# Mutations in a minibinder against a PadR-domain protein

The target was the transcription regulator PadR N-terminal domain-containing protein from Candidatus Bathyarchaeota archaeon.

Target sequence: MKIDRNSNLRVRVIKTFTDILVIKYLKNKPSSSGYQILRYLNETLSIPFSPGTIYNEVYTLERKGFIKSSGNQDCRYYSLTVQGEELLNETVGKKKEIQDIVAEILSK

Starting binder sequence: MIEGLSEEEKREFREELRELIKEYVEKTGSEFAARHLESLPSLRLDAIDAYQESIFEHLKEKYPDETDLIEKFRELRRKFLG

All structures and mutational effects described here were computed, and none was measured experimentally.

## Alanine 47 to serine

The first step, alanine 47 to serine in the binder's third helix, left predicted binding essentially unchanged. Serine preserved the packing against target Tyr55 and added hydrogen bonds to that residue's backbone and to target Asn56. These bonds may only have repaid the cost of removing water from the hydroxyl. The starting design remained the parent, the best design so far and the basis for the next mutation.

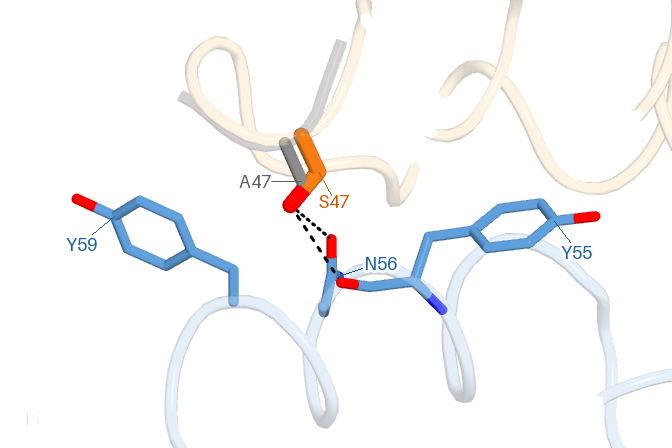
Alanine 47 to serine, with the old side chain in gray, the new one in orange, and target Tyr55, Asn56 and Tyr59 in blue. Here and below, any dashes link polar atoms that lie close in one sampled model; only those that persist from model to model count as bonds in the text.

## Arginine 44 to proline

Mutating arginine 44 to proline, in the loop before the binder's third helix, was predicted to impair binding severely. Arginine had rested against target Asn56 and Tyr59, with its backbone hydrogen-bonded to Asn56, whereas the variant could not be placed reliably on the target. Proline lacks an amide hydrogen and restricts the backbone, either of which could have disrupted this loop.

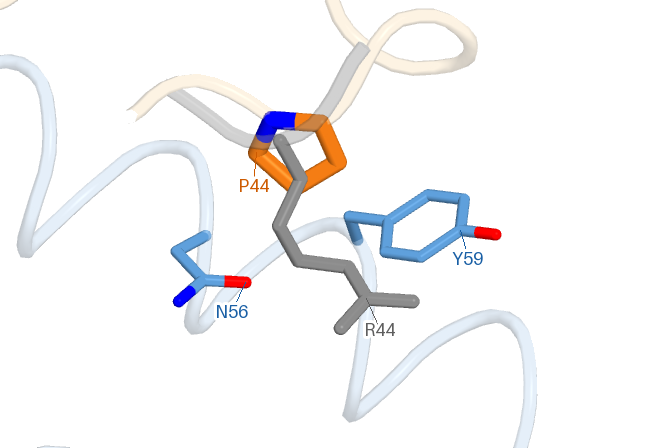
Arginine 44 to proline, beside target Asn56 and Tyr59.

## Serine 39 to threonine

The modelled interface deteriorated sharply on changing serine 39 to threonine in the binder's second helix. Serine had lain against target Pro51 and hydrogen-bonded to the backbone of Gly52. No dependable arrangement emerged for the variant. Since threonine also has a hydroxyl, the result suggested little room for its extra methyl group so near the target backbone.

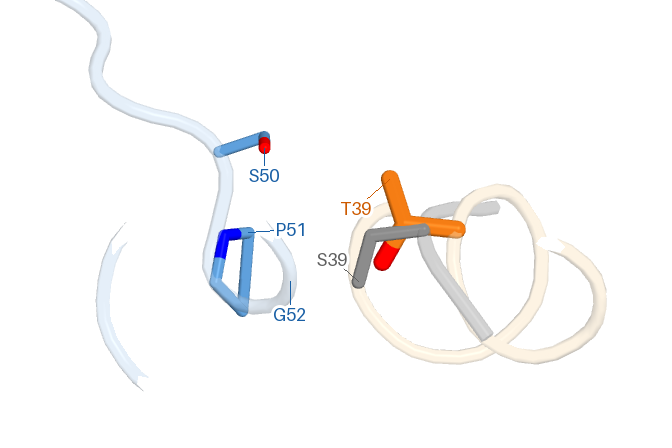
Serine 39 to threonine, with target Ser50, Pro51 and Gly52.

## Tyrosine 51 to isoleucine

Changing tyrosine 51 to isoleucine in the binder's third helix was predicted to weaken binding greatly. Both side chains packed against target Tyr55, so the contacts did not explain the loss. The flat aromatic ring may have offered a fit that a branched aliphatic group could not reproduce.

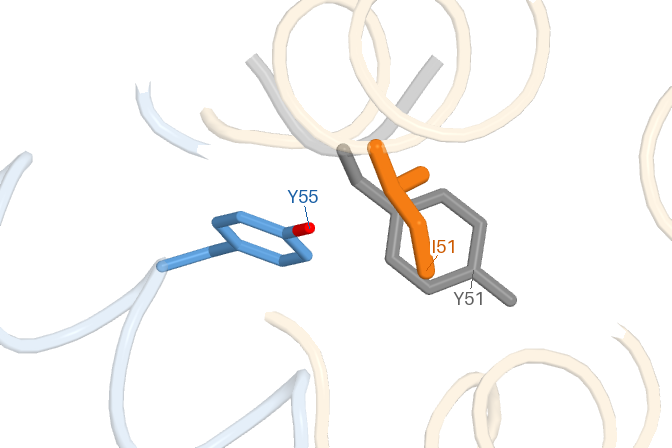
Tyrosine 51 to isoleucine, next to target Tyr55.

## Alanine 47 to glutamine

A binder carrying alanine 47 to glutamine underperformed the parent by a wide margin in silico. Glutamine exchanged the packing against target Tyr55 for a hydrogen bond to Asn56. Target Pro51 gained contact with binder Tyr51 but lost it with Ser39, and binder Arg35 lost its hydrogen bonds to target Asn42 and the Phe49 backbone. These scattered changes suggested that the larger side chain had displaced the binder.

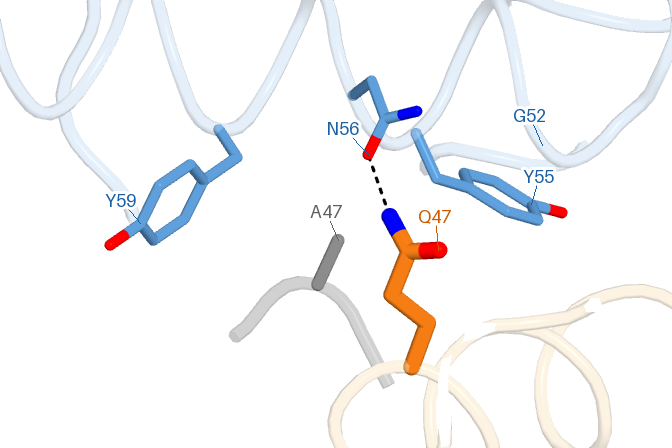
Alanine 47 to glutamine, among target Gly52, Tyr55, Asn56 and Tyr59.

## Serine 39 to methionine

Mutating binder serine 39 to methionine was predicted to diminish binding drastically. The complex was too uncertain for its contacts to be read. Methionine has no hydroxyl to offer the backbone of target Gly52, and it was probably too long for the space beside Pro51.

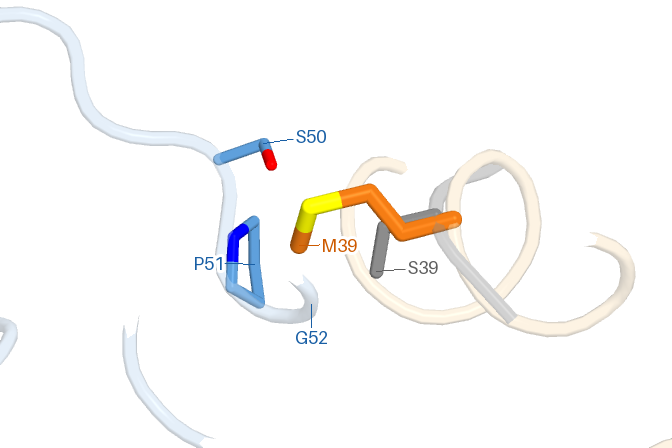
Serine 39 to methionine, superimposed on the parent's pose, with target Ser50, Pro51 and Gly52.

## Aspartate 46 to asparagine

Changing aspartate 46 to asparagine, early in the binder's third helix, was predicted to improve binding. Like aspartate, asparagine packed against target Tyr59 and hydrogen-bonded to it. New hydrogen bonds appeared elsewhere, between binder Arg44 and target Thr60 and between the backbone of binder Gly82 and target Gln73. The Tyr59 contact apparently needed no charge, and removing it may have freed nearby Arg44 to turn toward the target. This variant became the parent.

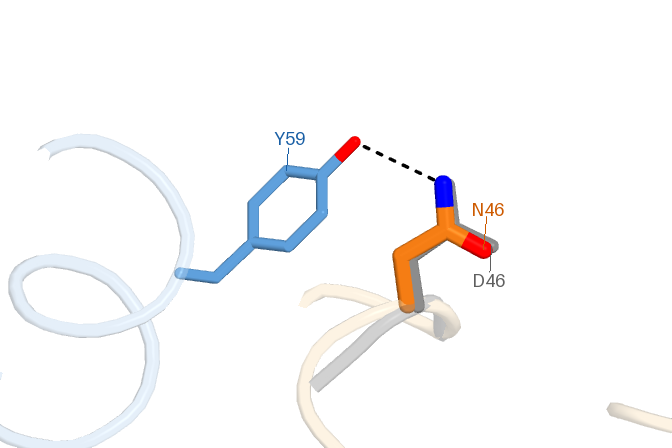
Aspartate 46 to asparagine, alongside target Tyr59.

## Leucine 43 to methionine

With leucine 43 to methionine, in the loop between the binder's second and third helices, the modelled interface deteriorated greatly. Leucine had leaned on target Tyr55, but methionine made no lasting contact with the target. Although binder Tyr51 reached target Pro51, the newly acquired bonds to target Thr60 and Gln73 disappeared. Branched leucine may have braced the loop better than flexible methionine.

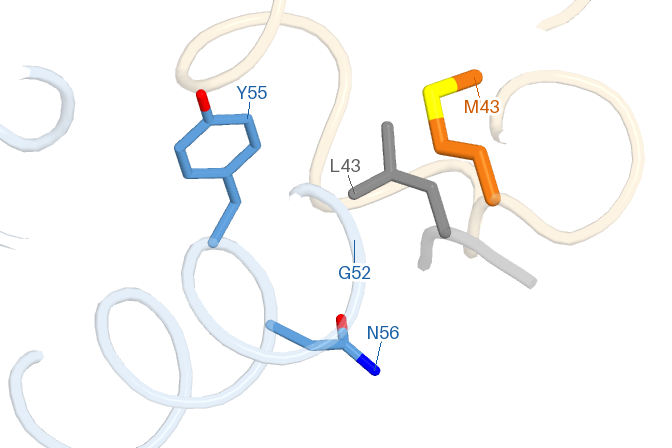
Leucine 43 to methionine, with target Gly52, Tyr55 and Asn56.

## Glutamate 53 to threonine

Mutating glutamate 53 to threonine in the binder's third helix was predicted to strengthen binding. Glutamate had formed a salt bridge with target Arg76 and a hydrogen bond to its backbone. Threonine gave these up, but still packed against Arg76 and also met Cys75. Binder Ala50 replaced Leu43 against target Tyr55, while target Asp74 gained packing from binder Phe56 and a salt bridge with binder Arg74. The shorter, neutral side chain plausibly let this stretch of the target settle closer. The mutation was carried forward alongside Asn46.

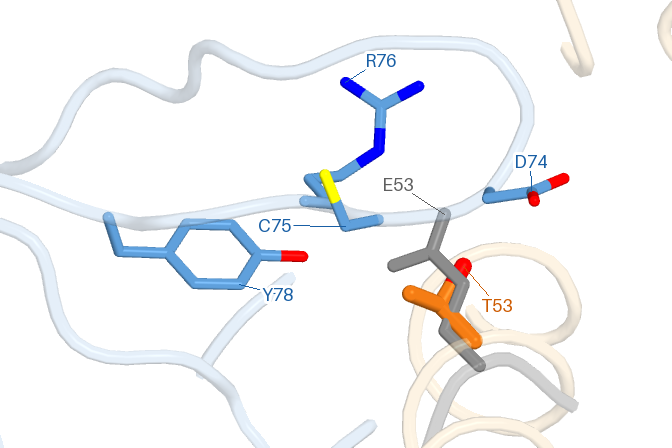
Glutamate 53 to threonine, with target Asp74, Cys75, Arg76 and Tyr78.

## Arginine 74 to lysine

Arginine 74 to lysine, in the binder's fourth helix, made no appreciable difference in silico. The salt bridge with target Asp74 dwindled to a glancing contact, which suggested that the ion pair had contributed little. The parent kept its arginine.

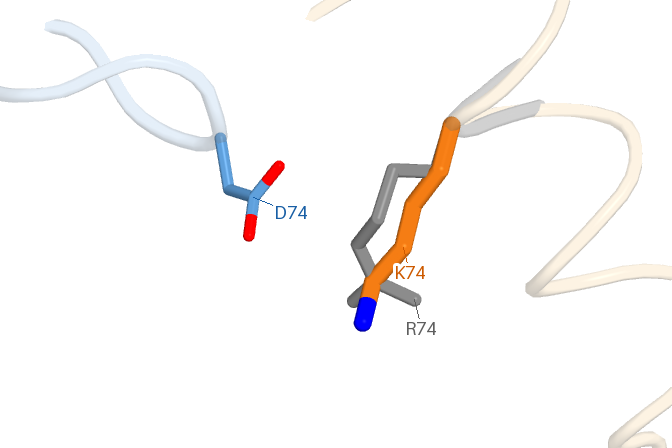
Arginine 74 to lysine, near target Asp74.

## Alanine 47 to valine

Changing binder alanine 47 to valine was predicted to impair binding heavily. Valine lay against target Tyr59 instead of Tyr55. Binder His36 also lost its packing and hydrogen bond with Tyr55, and Ser39 its packing against target Pro51. New contacts from binder Tyr51 to Pro51 and from binder Arg77 to target Asp74 did not compensate. Together with the serine and glutamine variants, this pointed to a tight size limit.

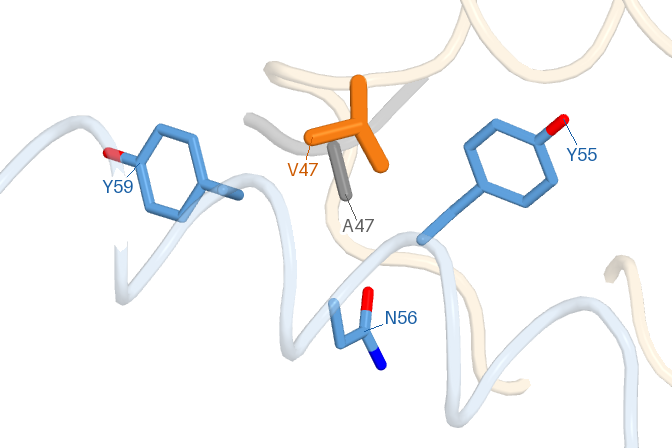
Alanine 47 to valine, beside target Tyr55, Asn56 and Tyr59.

## Serine 39 to tyrosine

The binder with serine 39 to tyrosine underperformed severely in silico. It yielded no trustworthy binding geometry, as might be expected if an aromatic ring could not fit where serine had approached target Pro51 and Gly52.

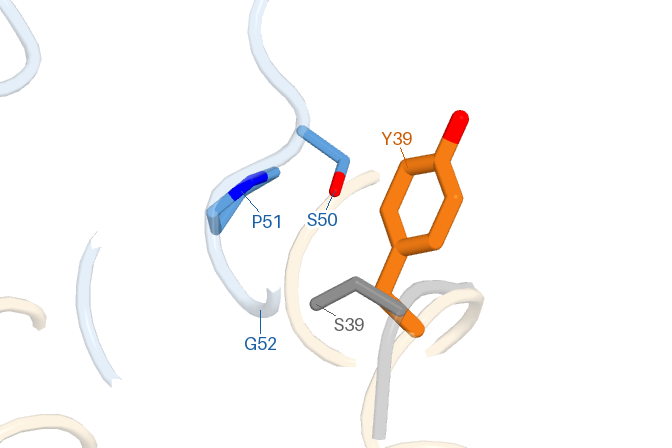
Serine 39 to tyrosine, with target Ser50, Pro51 and Gly52.

## Serine 39 to aspartate

Mutating binder serine 39 to aspartate was predicted to weaken binding. Aspartate retained the packing against target Pro51 and the hydrogen bond to the Gly52 backbone, so the contacts alone gave no explanation. It seemed short enough to be accommodated, but partly burying its charge may have been costly.

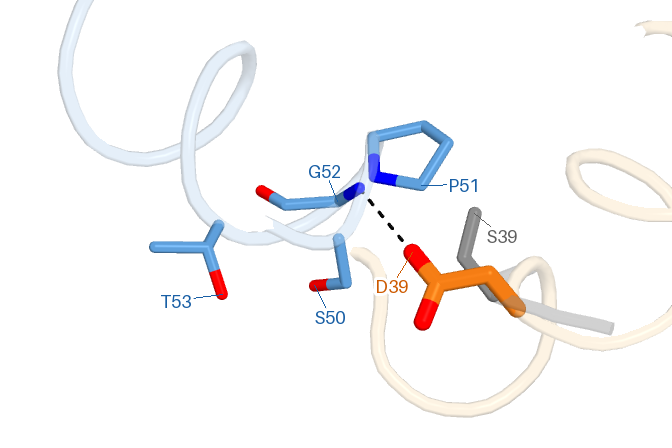
Serine 39 to aspartate, with target Ser50, Pro51, Gly52 and Thr53.

## Glutamate 61 to tyrosine

The modelled interface deteriorated with glutamate 61 to tyrosine, late in the binder's third helix. Glutamate had packed against target Tyr35, hydrogen-bonded to it and formed a salt bridge with Arg39. Tyrosine merely grazed Tyr35. A carboxylate appeared better suited to this pairing of a hydroxyl and a positive charge.

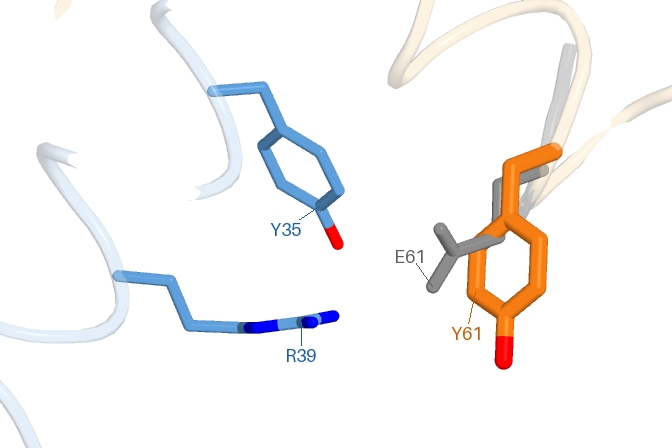
Glutamate 61 to tyrosine, near target Tyr35 and Arg39.

## Phenylalanine 56 to aspartate

Changing phenylalanine 56 to aspartate in the binder's third helix was predicted to diminish binding. The ring had rested on target Asp74, whereas aspartate found no stable partner. Binder Asp49 gained packing against target Arg76, but binder Thr53 lost contact with Cys75 and Arg76, as did binder Phe32 with target Leu38. Both the missing ring and repulsion from Asp74 may have contributed.

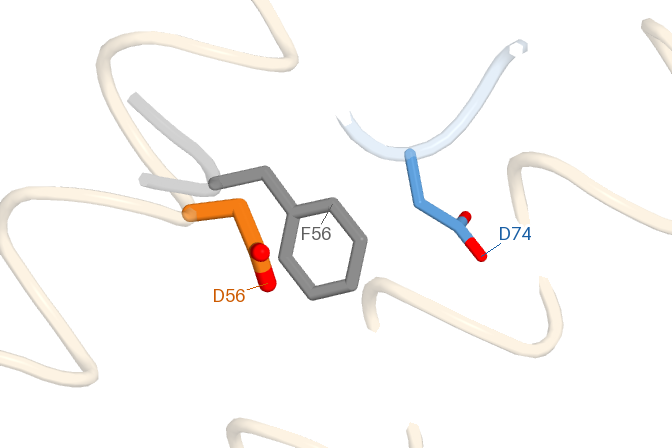
Phenylalanine 56 to aspartate, beside target Asp74.

## Histidine 58 to glutamate

In this step, histidine 58 to glutamate in the binder's third helix left predicted binding about level with the parent. Either side chain packed against target Tyr35, suggesting that the contact did not require a ring. The mutation was not retained.

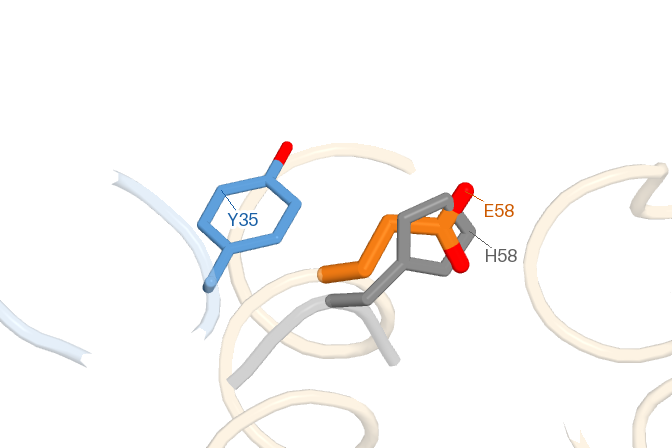
Histidine 58 to glutamate, next to target Tyr35.

## The resulting design and the target's preferences

The best design combined aspartate 46 to asparagine with glutamate 53 to threonine. It far outperformed the starting binder in silico, and its interface was modelled with confidence.

Final binder sequence: MIEGLSEEEKREFREELRELIKEYVEKTGSEFAARHLESLPSLRLNAIDAYQTSIFEHLKEKYPDETDLIEKFRELRRKFLG

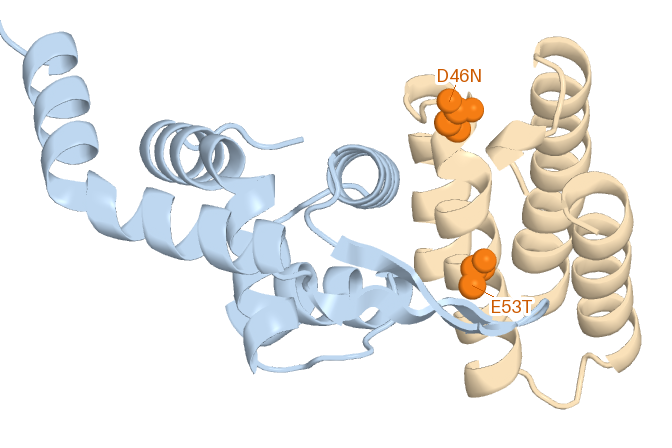
The final complex, with the target in pale blue, the binder in pale orange, and the altered side chains, Asn46 and Thr53, as orange spheres.

The predictions favored a binder whose second and third helices fitted closely around target Tyr35, Pro51 and Tyr55. On the binder, this meant a small, neutral serine at position 39, alanine or serine at 47, and tyrosine rather than isoleucine at 51, with Leu43 and Arg44 preserved in the connecting loop. Binder Phe32, His36, Ser54 and Glu57 also contacted these target tyrosines, but were never varied.

Around this center, the preferred binder residues were a neutral amide at 46 against target Tyr59, a compact threonine at 53 against target Cys75 and Arg76, phenylalanine at 56 over target Asp74, and glutamate at 61 facing target Tyr35 and Arg39. Binder positions 58 and 74 each tolerated the substitution tried.

The predictions argued against extra bulk or branching at binder positions 39 and 47, negative charge at 39 or 56, methionine at 43, proline at 44 and tyrosine at 61. Overall, they appeared to favor close fit over any single added hydrogen bond or salt bridge.